The target is a TNase-like domain-containing protein from Alphaproteobacteria.

Target sequence: MLSAAPPPAIVCERPWVIDGDTISCRNLPARVRIVGIDAPELPGHCNPGRRCTPGNGGAAKRALIAMVRGGRVTLRPQGRDAYGRLLARVSVNGVDVSCRMVALGHAVYRYAPIRC

Starting minibinder: QPLDYDDPEAVKAYARTLSNEALVELYRELYRSGRYKNLRDAAEGQLFASFSIDEVFDILEEIIGQ

Structure prediction before any mutation:
């Protein structure tokens, strides 16, 4: 696919936060993985064989809920992962969610490189 | 044959074998426990394949409680 011009941002309608790095949008038939970061697991468990990001996954999820409730959520898609999730840069009122989640201490940079 | 939780294709194939009722219950257990994130991600993907988007959001509202 050619990327000579950036595609327009997609509005995420009625966003629903699944965890600290994943949301769903009522207008999309797939969940959205917030690109370039990893948030802590929800309380209780880290999958066997994975290097889990330390921290409080409940706090990360609550922070993301507060962000998405605070404004207009937009997406710039960058691909799909092995599970069919849309990999996207996510913004709320022009503030990049990946960068903000790291700045708040609720996520670390991981996977795809991104600029903040 | 044991399920390879680290192989995305294996966990996706397993999720596809489940009845709709079993899939929802699997997702509920995995989401609440936080265990087996790869299988949870596969089950989430299968929810979007097996249910209408309105049904998925009803399921998510029930399980996640937002």

All structures and binding outcomes here are computed predictions, and none has been measured.

Step 1, G45D+F48Y, ranks worse than the starting design, which remains the baseline. In the binder's helix 3, G45 only grazes target R31 and Y83, while F48 lies against target P29, A30 and R31. Both mutations add polar groups, but the variant cannot be placed reliably, so their contacts are unknown.

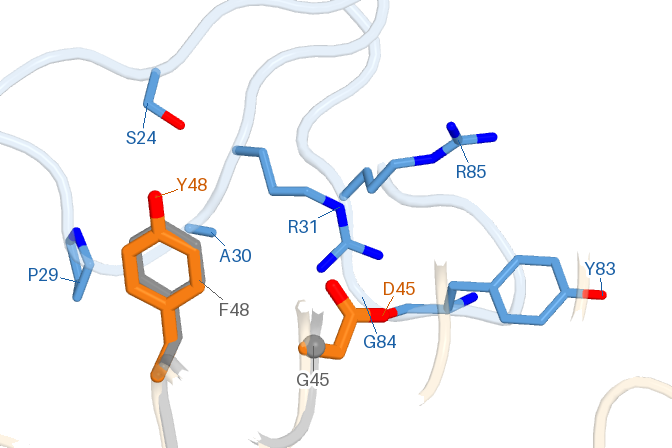
G45D+F48Y overlaid on the baseline pose near target P29, R31 and Y83, with old side chains gray, new ones orange and target residues blue. Here and below, any dashes link polar atoms that lie close in one sampled model; the text goes by what most predictions agree on, which may be fewer bonds.

In step 2, A42S+F57Y is predicted to diminish binding. Binder A42 rests on target Y83, and F57 in helix 4 covers target W16, S24, C25 and R26. Burying new hydroxyls without partners could be costly, though there is no dependable complex to confirm this.

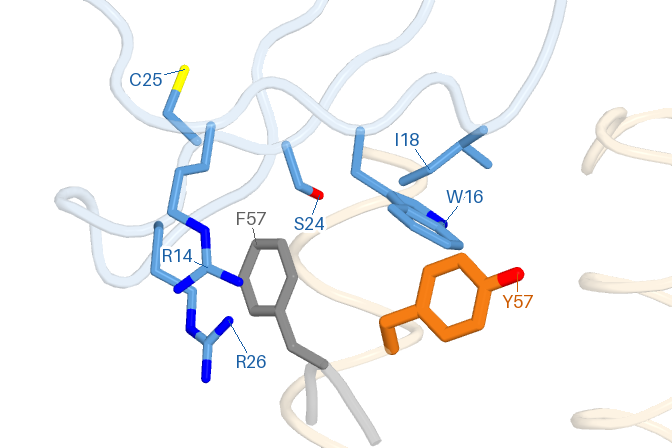
F57Y overlaid on the baseline pose beside target W16, S24, C25 and R26.

Step 3 tries Y27M+E44R, and predicted affinity decreases. Binder Y27 in helix 2 hardly reaches target I18, whereas E44 in helix 3 forms a salt bridge with target R31. The variant's placement is uncertain, but putting one arginine against another is a plausible cause.

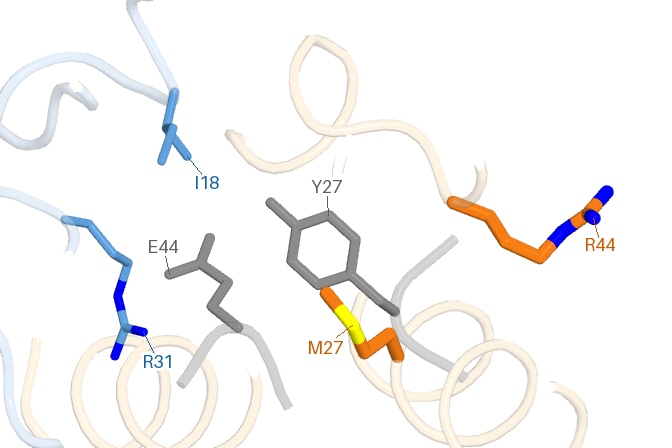
Y27M+E44R overlaid on the baseline pose near target I18 and R31.

With R40E+A42I in step 4, computed binding goes down. These helix 3 mutations reverse the charge that pairs with target D19 and enlarge the side chain against target Y83. No convincing binding mode emerges, and either repulsion or crowding might be responsible.

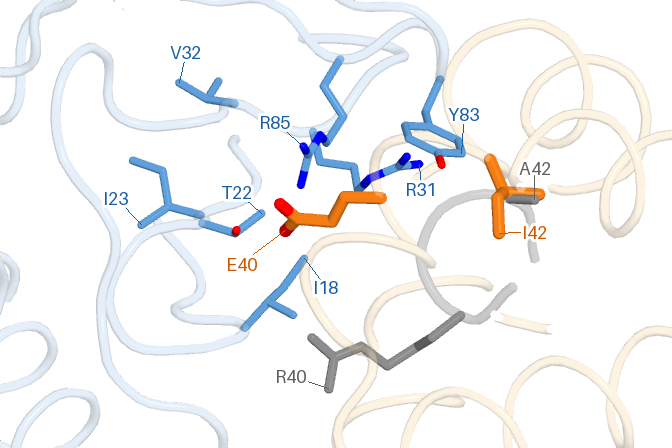
R40E+A42I overlaid on the baseline pose near target I18, R31, Y83 and R85.

Step 5, K12Q+F48M, ranks worse. K12 in the binder's helix 1 hydrogen-bonds to the target's A82 backbone and leans on its Y83. Glutamine has a shorter reach, and methionine lacks the flat ring that binder F48 lays on target P29 to R31. The new contacts are unresolved.

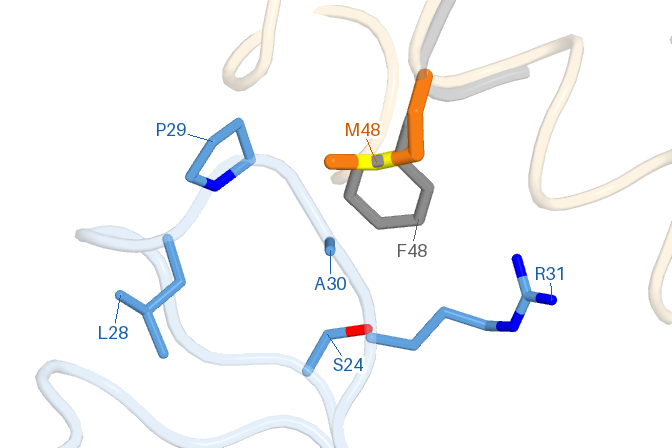
F48M overlaid on the baseline pose at target P29, A30 and R31.

For D6T+F48I in step 6, predicted binding is reduced, with no reliable placement. Binder D6, in a loop, only brushes target P48. Losing the ring at binder position 48 is a suspect shared with step 5, although neither step isolates it.

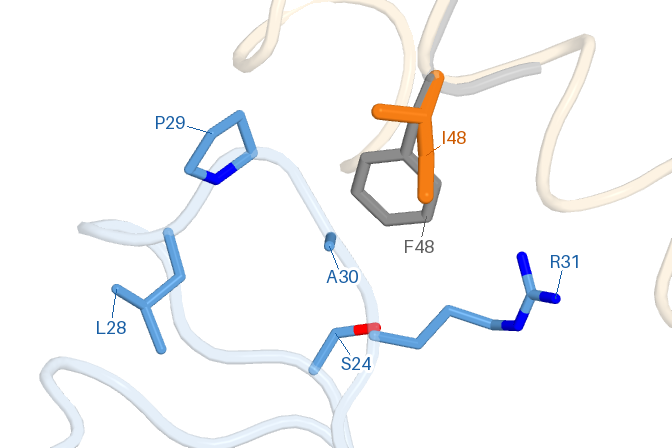
F48I overlaid on the baseline pose at target P29, A30 and R31.

Step 7, F48Y+L60F, is predicted to boost binding. Binder Y48 stays on target P29 to R31 and adds a hydrogen bond to target S24. In helix 4, L60 meets only target W16, while the larger F60 also reaches target I18 and S24. Fuller packing may help, especially as F48Y ranks worse with another partner in step 1. Both mutations enter the baseline.

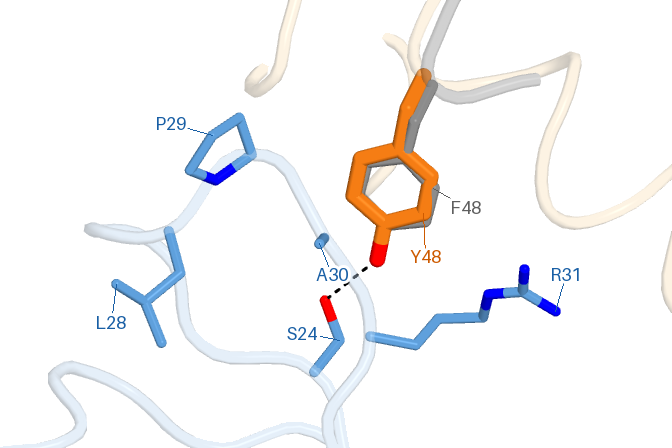
F48Y beside target S24, P29, A30 and R31.

In step 8, G34Y+D54W ranks far worse, and the complex is poorly defined. Tryptophan cannot keep the salt bridge between helix 4's D54 and target R26. Tyrosine, meanwhile, replaces a flexible loop glycine at the edge of target H45. Lost charge pairing and added bulk could both contribute.

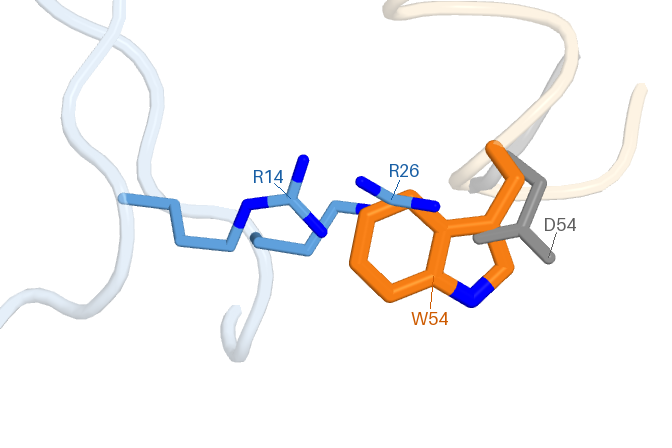
D54W overlaid on the baseline pose near target R14 and R26.

Step 9 combines E29D+D41Y+D54E+F57H, and predicted affinity increases. In helix 3, Y41 keeps its backbone hydrogen bond to target R31 and packs against target R85 as well as Y83. Binder E54 preserves the salt bridge to target R26. Binder H57 gives up phenylalanine's contact with target W16 but hydrogen-bonds to the target's S24 and the backbone of its C25 and R26, suggesting that a polar ring suits this patch.

Binder position 29, in helix 2, has no lasting contact either way. Elsewhere, binder I53 gains contact with target P29, and Y48 loses its bond to target S24. All four mutations are carried forward and share the credit.

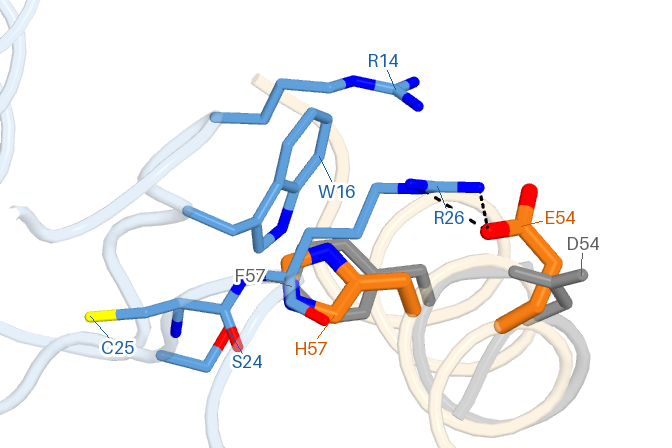
D54E+F57H near target R14, W16, S24, C25 and R26.

With E54K+E61M in step 10, predicted binding is reduced. In helix 4, M61 lies on target W16 as the glutamate does. K54, however, replaces a salt bridge with a positive charge beside target R26, making repulsion the likelier explanation. Binder H57 also loses its bond to target C25.

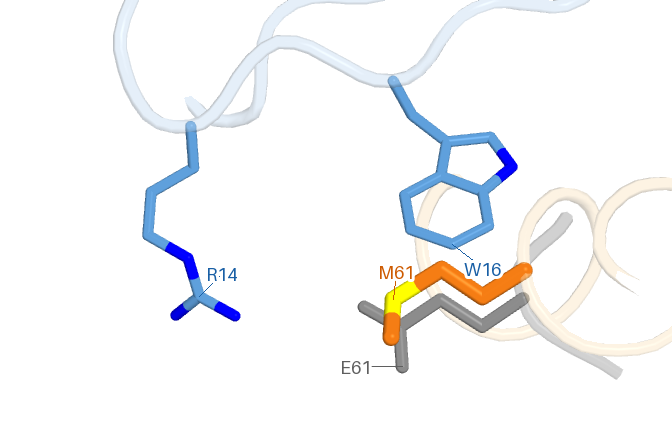
E61M beside target R14 and W16.

Step 11, K37Y+Y41W, ranks worse. Binder position 37, in helix 3, trades a salt bridge with target E41 for contacts with target N47 and R50. Binder W41 still holds target R31 and Y83 but no longer packs against R85. The gains apparently do not cover the losses.

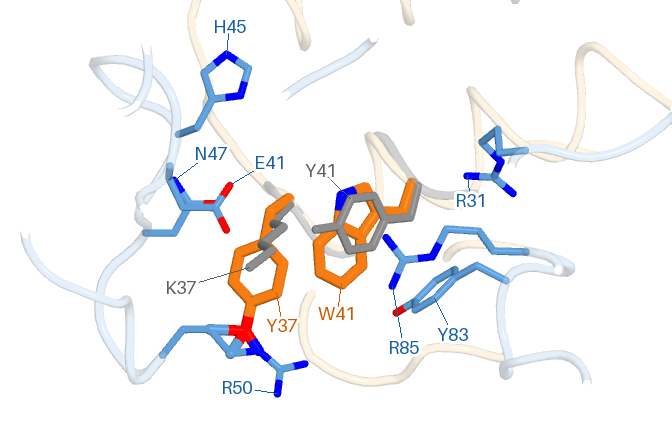
K37Y+Y41W among target R31, E41, N47, R50, Y83 and R85.

In step 12, E44D+Y48F sends computed binding sharply down and leaves no trustworthy complex. The shorter aspartate may struggle to keep the salt bridge to target R31, while phenylalanine removes the hydroxyl from the ring on target P29 to R31. Their effects cannot be separated.

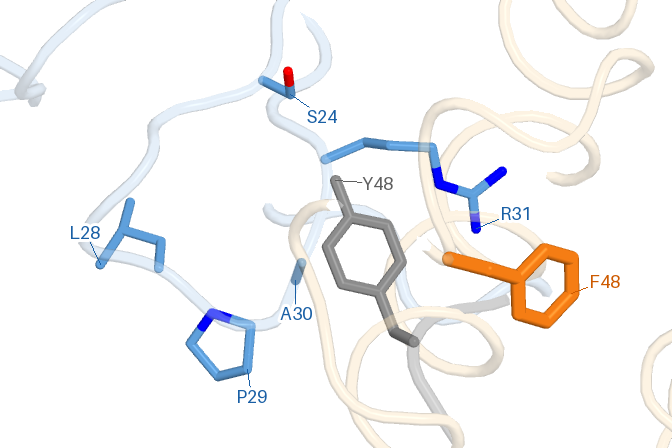
Y48F overlaid on the baseline pose near target S24, P29, A30 and R31.

Step 13, I53Y+Q66G, is predicted to diminish binding. In helix 4, Y53 keeps target L28 and P29 but contacts N27 in place of R26, and binder H57 loses its bonds to target S24 and C25. At the binder's terminus, glycine gives up a hydrogen bond to the target's V17 backbone and most of the packing on its W16 and I65. New bonds to the backbone of target R14 and R31 seem not to compensate.

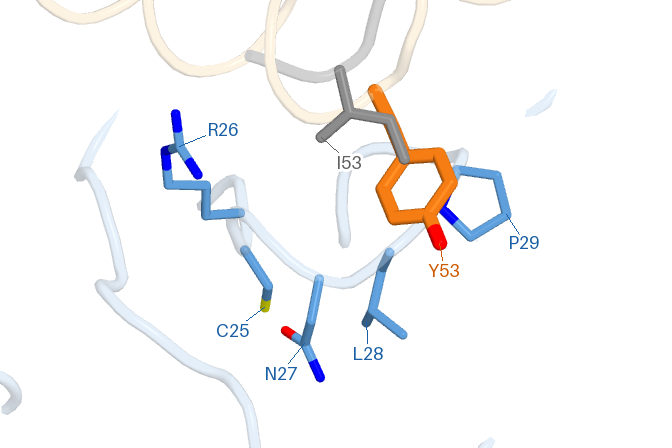
I53Y beside target R26, N27, L28 and P29.

For N38H+E44W+F60L+E61D in step 14, predicted affinity decreases greatly. In the baseline, binder N38 hydrogen-bonds to target Y83, E44 pairs with target R31, F60 covers target I18 and S24, and E61 lies on target W16. Losing the salt bridge would fit steps 3 and 12, but four mutations and an uncertain placement leave the cause open.

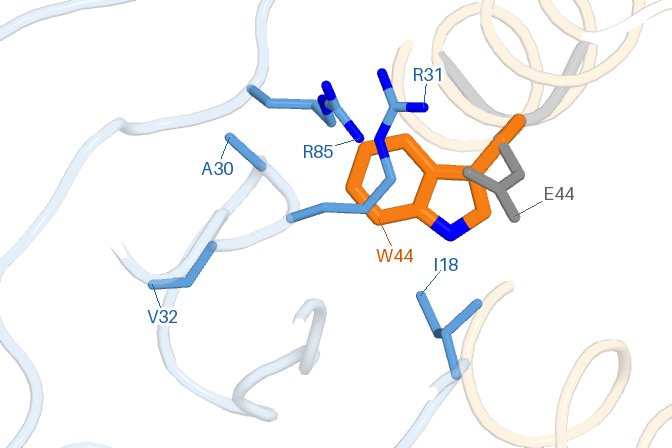
E44W overlaid on the baseline pose near target I18, R31 and R85.

Step 15 tries G45D+I64Q, and computed binding goes up. Binder D45 packs against target Y83, which glycine hardly reaches. In helix 4, Q64 retains isoleucine's contact with target I18 and adds a hydrogen bond to target W16. The backbone of binder G34 gains a bond to target N47, while binder Y31 loses its bonds to target I18 and K61. Both mutations join the baseline, though step 1 cautions against crediting G45D alone.

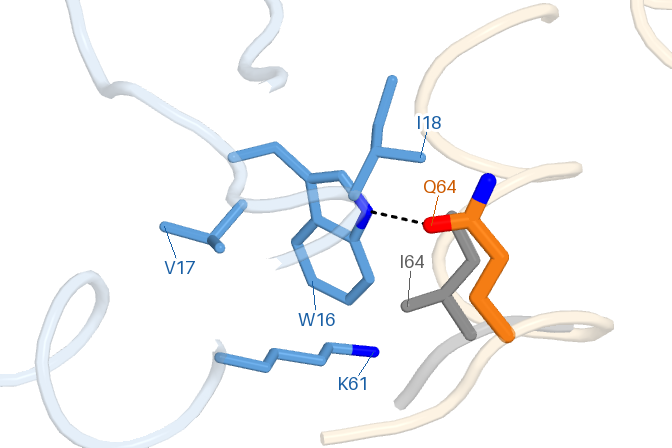
I64Q beside target W16, V17, I18 and K61.

Step 16, Y41D+I53V, ranks far worse. Binder V53 touches target R26, L28 and P29, as isoleucine does. Binder D41 gains a salt bridge to target R31 but loses the ring's packing on target R85, and the bond from binder G34 to target N47 disappears. Aromatic packing may be worth more here than another charge pair.

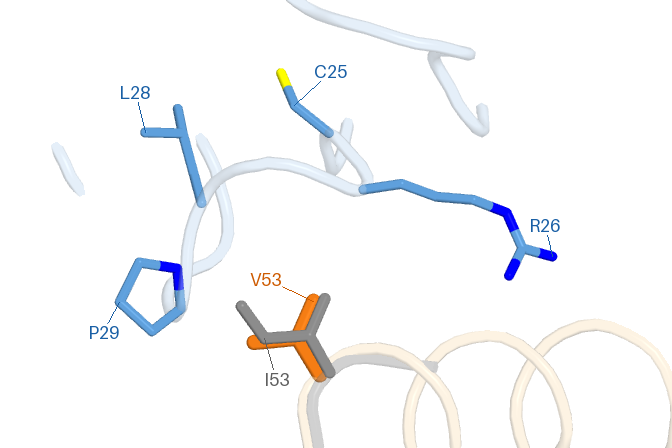
I53V beside target R26, L28 and P29.

With Y41D+Q64L in step 17, predicted binding is greatly reduced. Binder D41 now scarcely reaches target R31, and L64 packs against target W16 and I18 without the hydrogen bond. Binder Y31 shifts from target H45 back to I18 and K61, and binder G34 again loses target N47. Two large drops sharing Y41D point to the tyrosine's importance, although it is never changed alone.

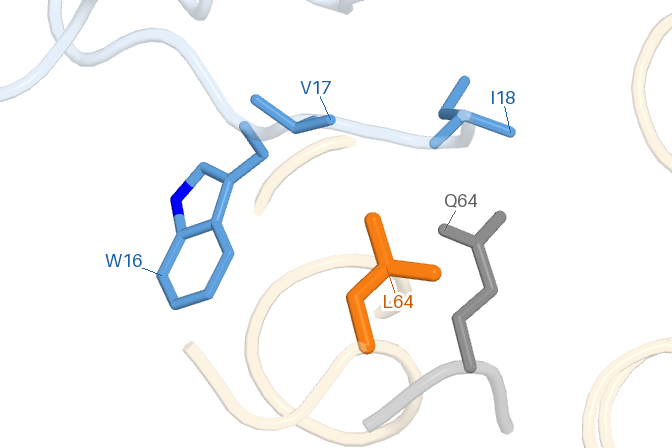
Q64L beside target W16, V17 and I18.

The best design is the baseline from step 15, carrying E29D+D41Y+G45D+F48Y+D54E+F57H+L60F+I64Q. It ranks far better than the start, and its interface is predicted with confidence.

Final sequence: QPLDYDDPEAVKAYARTLSNEALVELYRDLYRSGRYKNLRYAAEDQLYASFSIEEVHDIFEEIQGQ

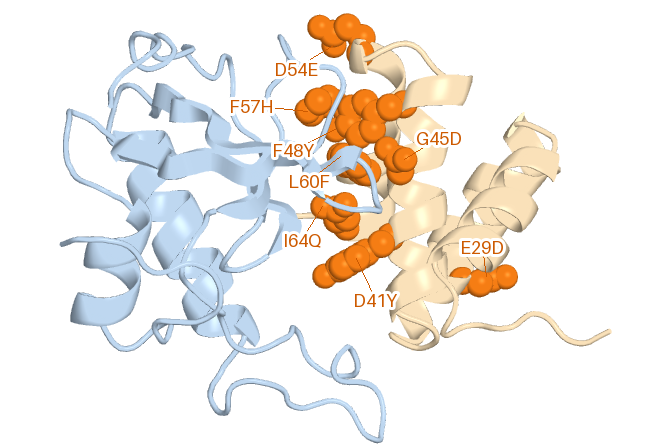
The final complex, with the target pale blue, the binder pale orange and side chains that differ from the start as orange spheres.

The predictions favor an interface carried mainly by binder helices 3 and 4, with each preference inferred from combined mutations. They favor rings at four binder positions: tyrosine at 41 on target Y83 and R85, tyrosine at 48 on target P29 to R31, histidine at 57 bonding to target S24, and phenylalanine at 60 on target W16 and I18. Glutamates suit the target's arginines, with binder E44 facing R31 and binder E54 facing R14 and R26. Around these, binder K37 pairs with target E41, I53 fits the target's R26 to P29 loop, and glutamines at 64 and 66 hydrogen-bond to target W16 and V17. Binder K12, N38, A42 and D45 surround target Y83.

The predictions disfavor reversing or removing the charges at binder positions 37, 40, 44 and 54, dropping the rings at 41 or 48, and trimming Q66 to glycine. Bulk alone is no guide, as every variant with tryptophan at binder position 41, 44 or 54 ranks worse.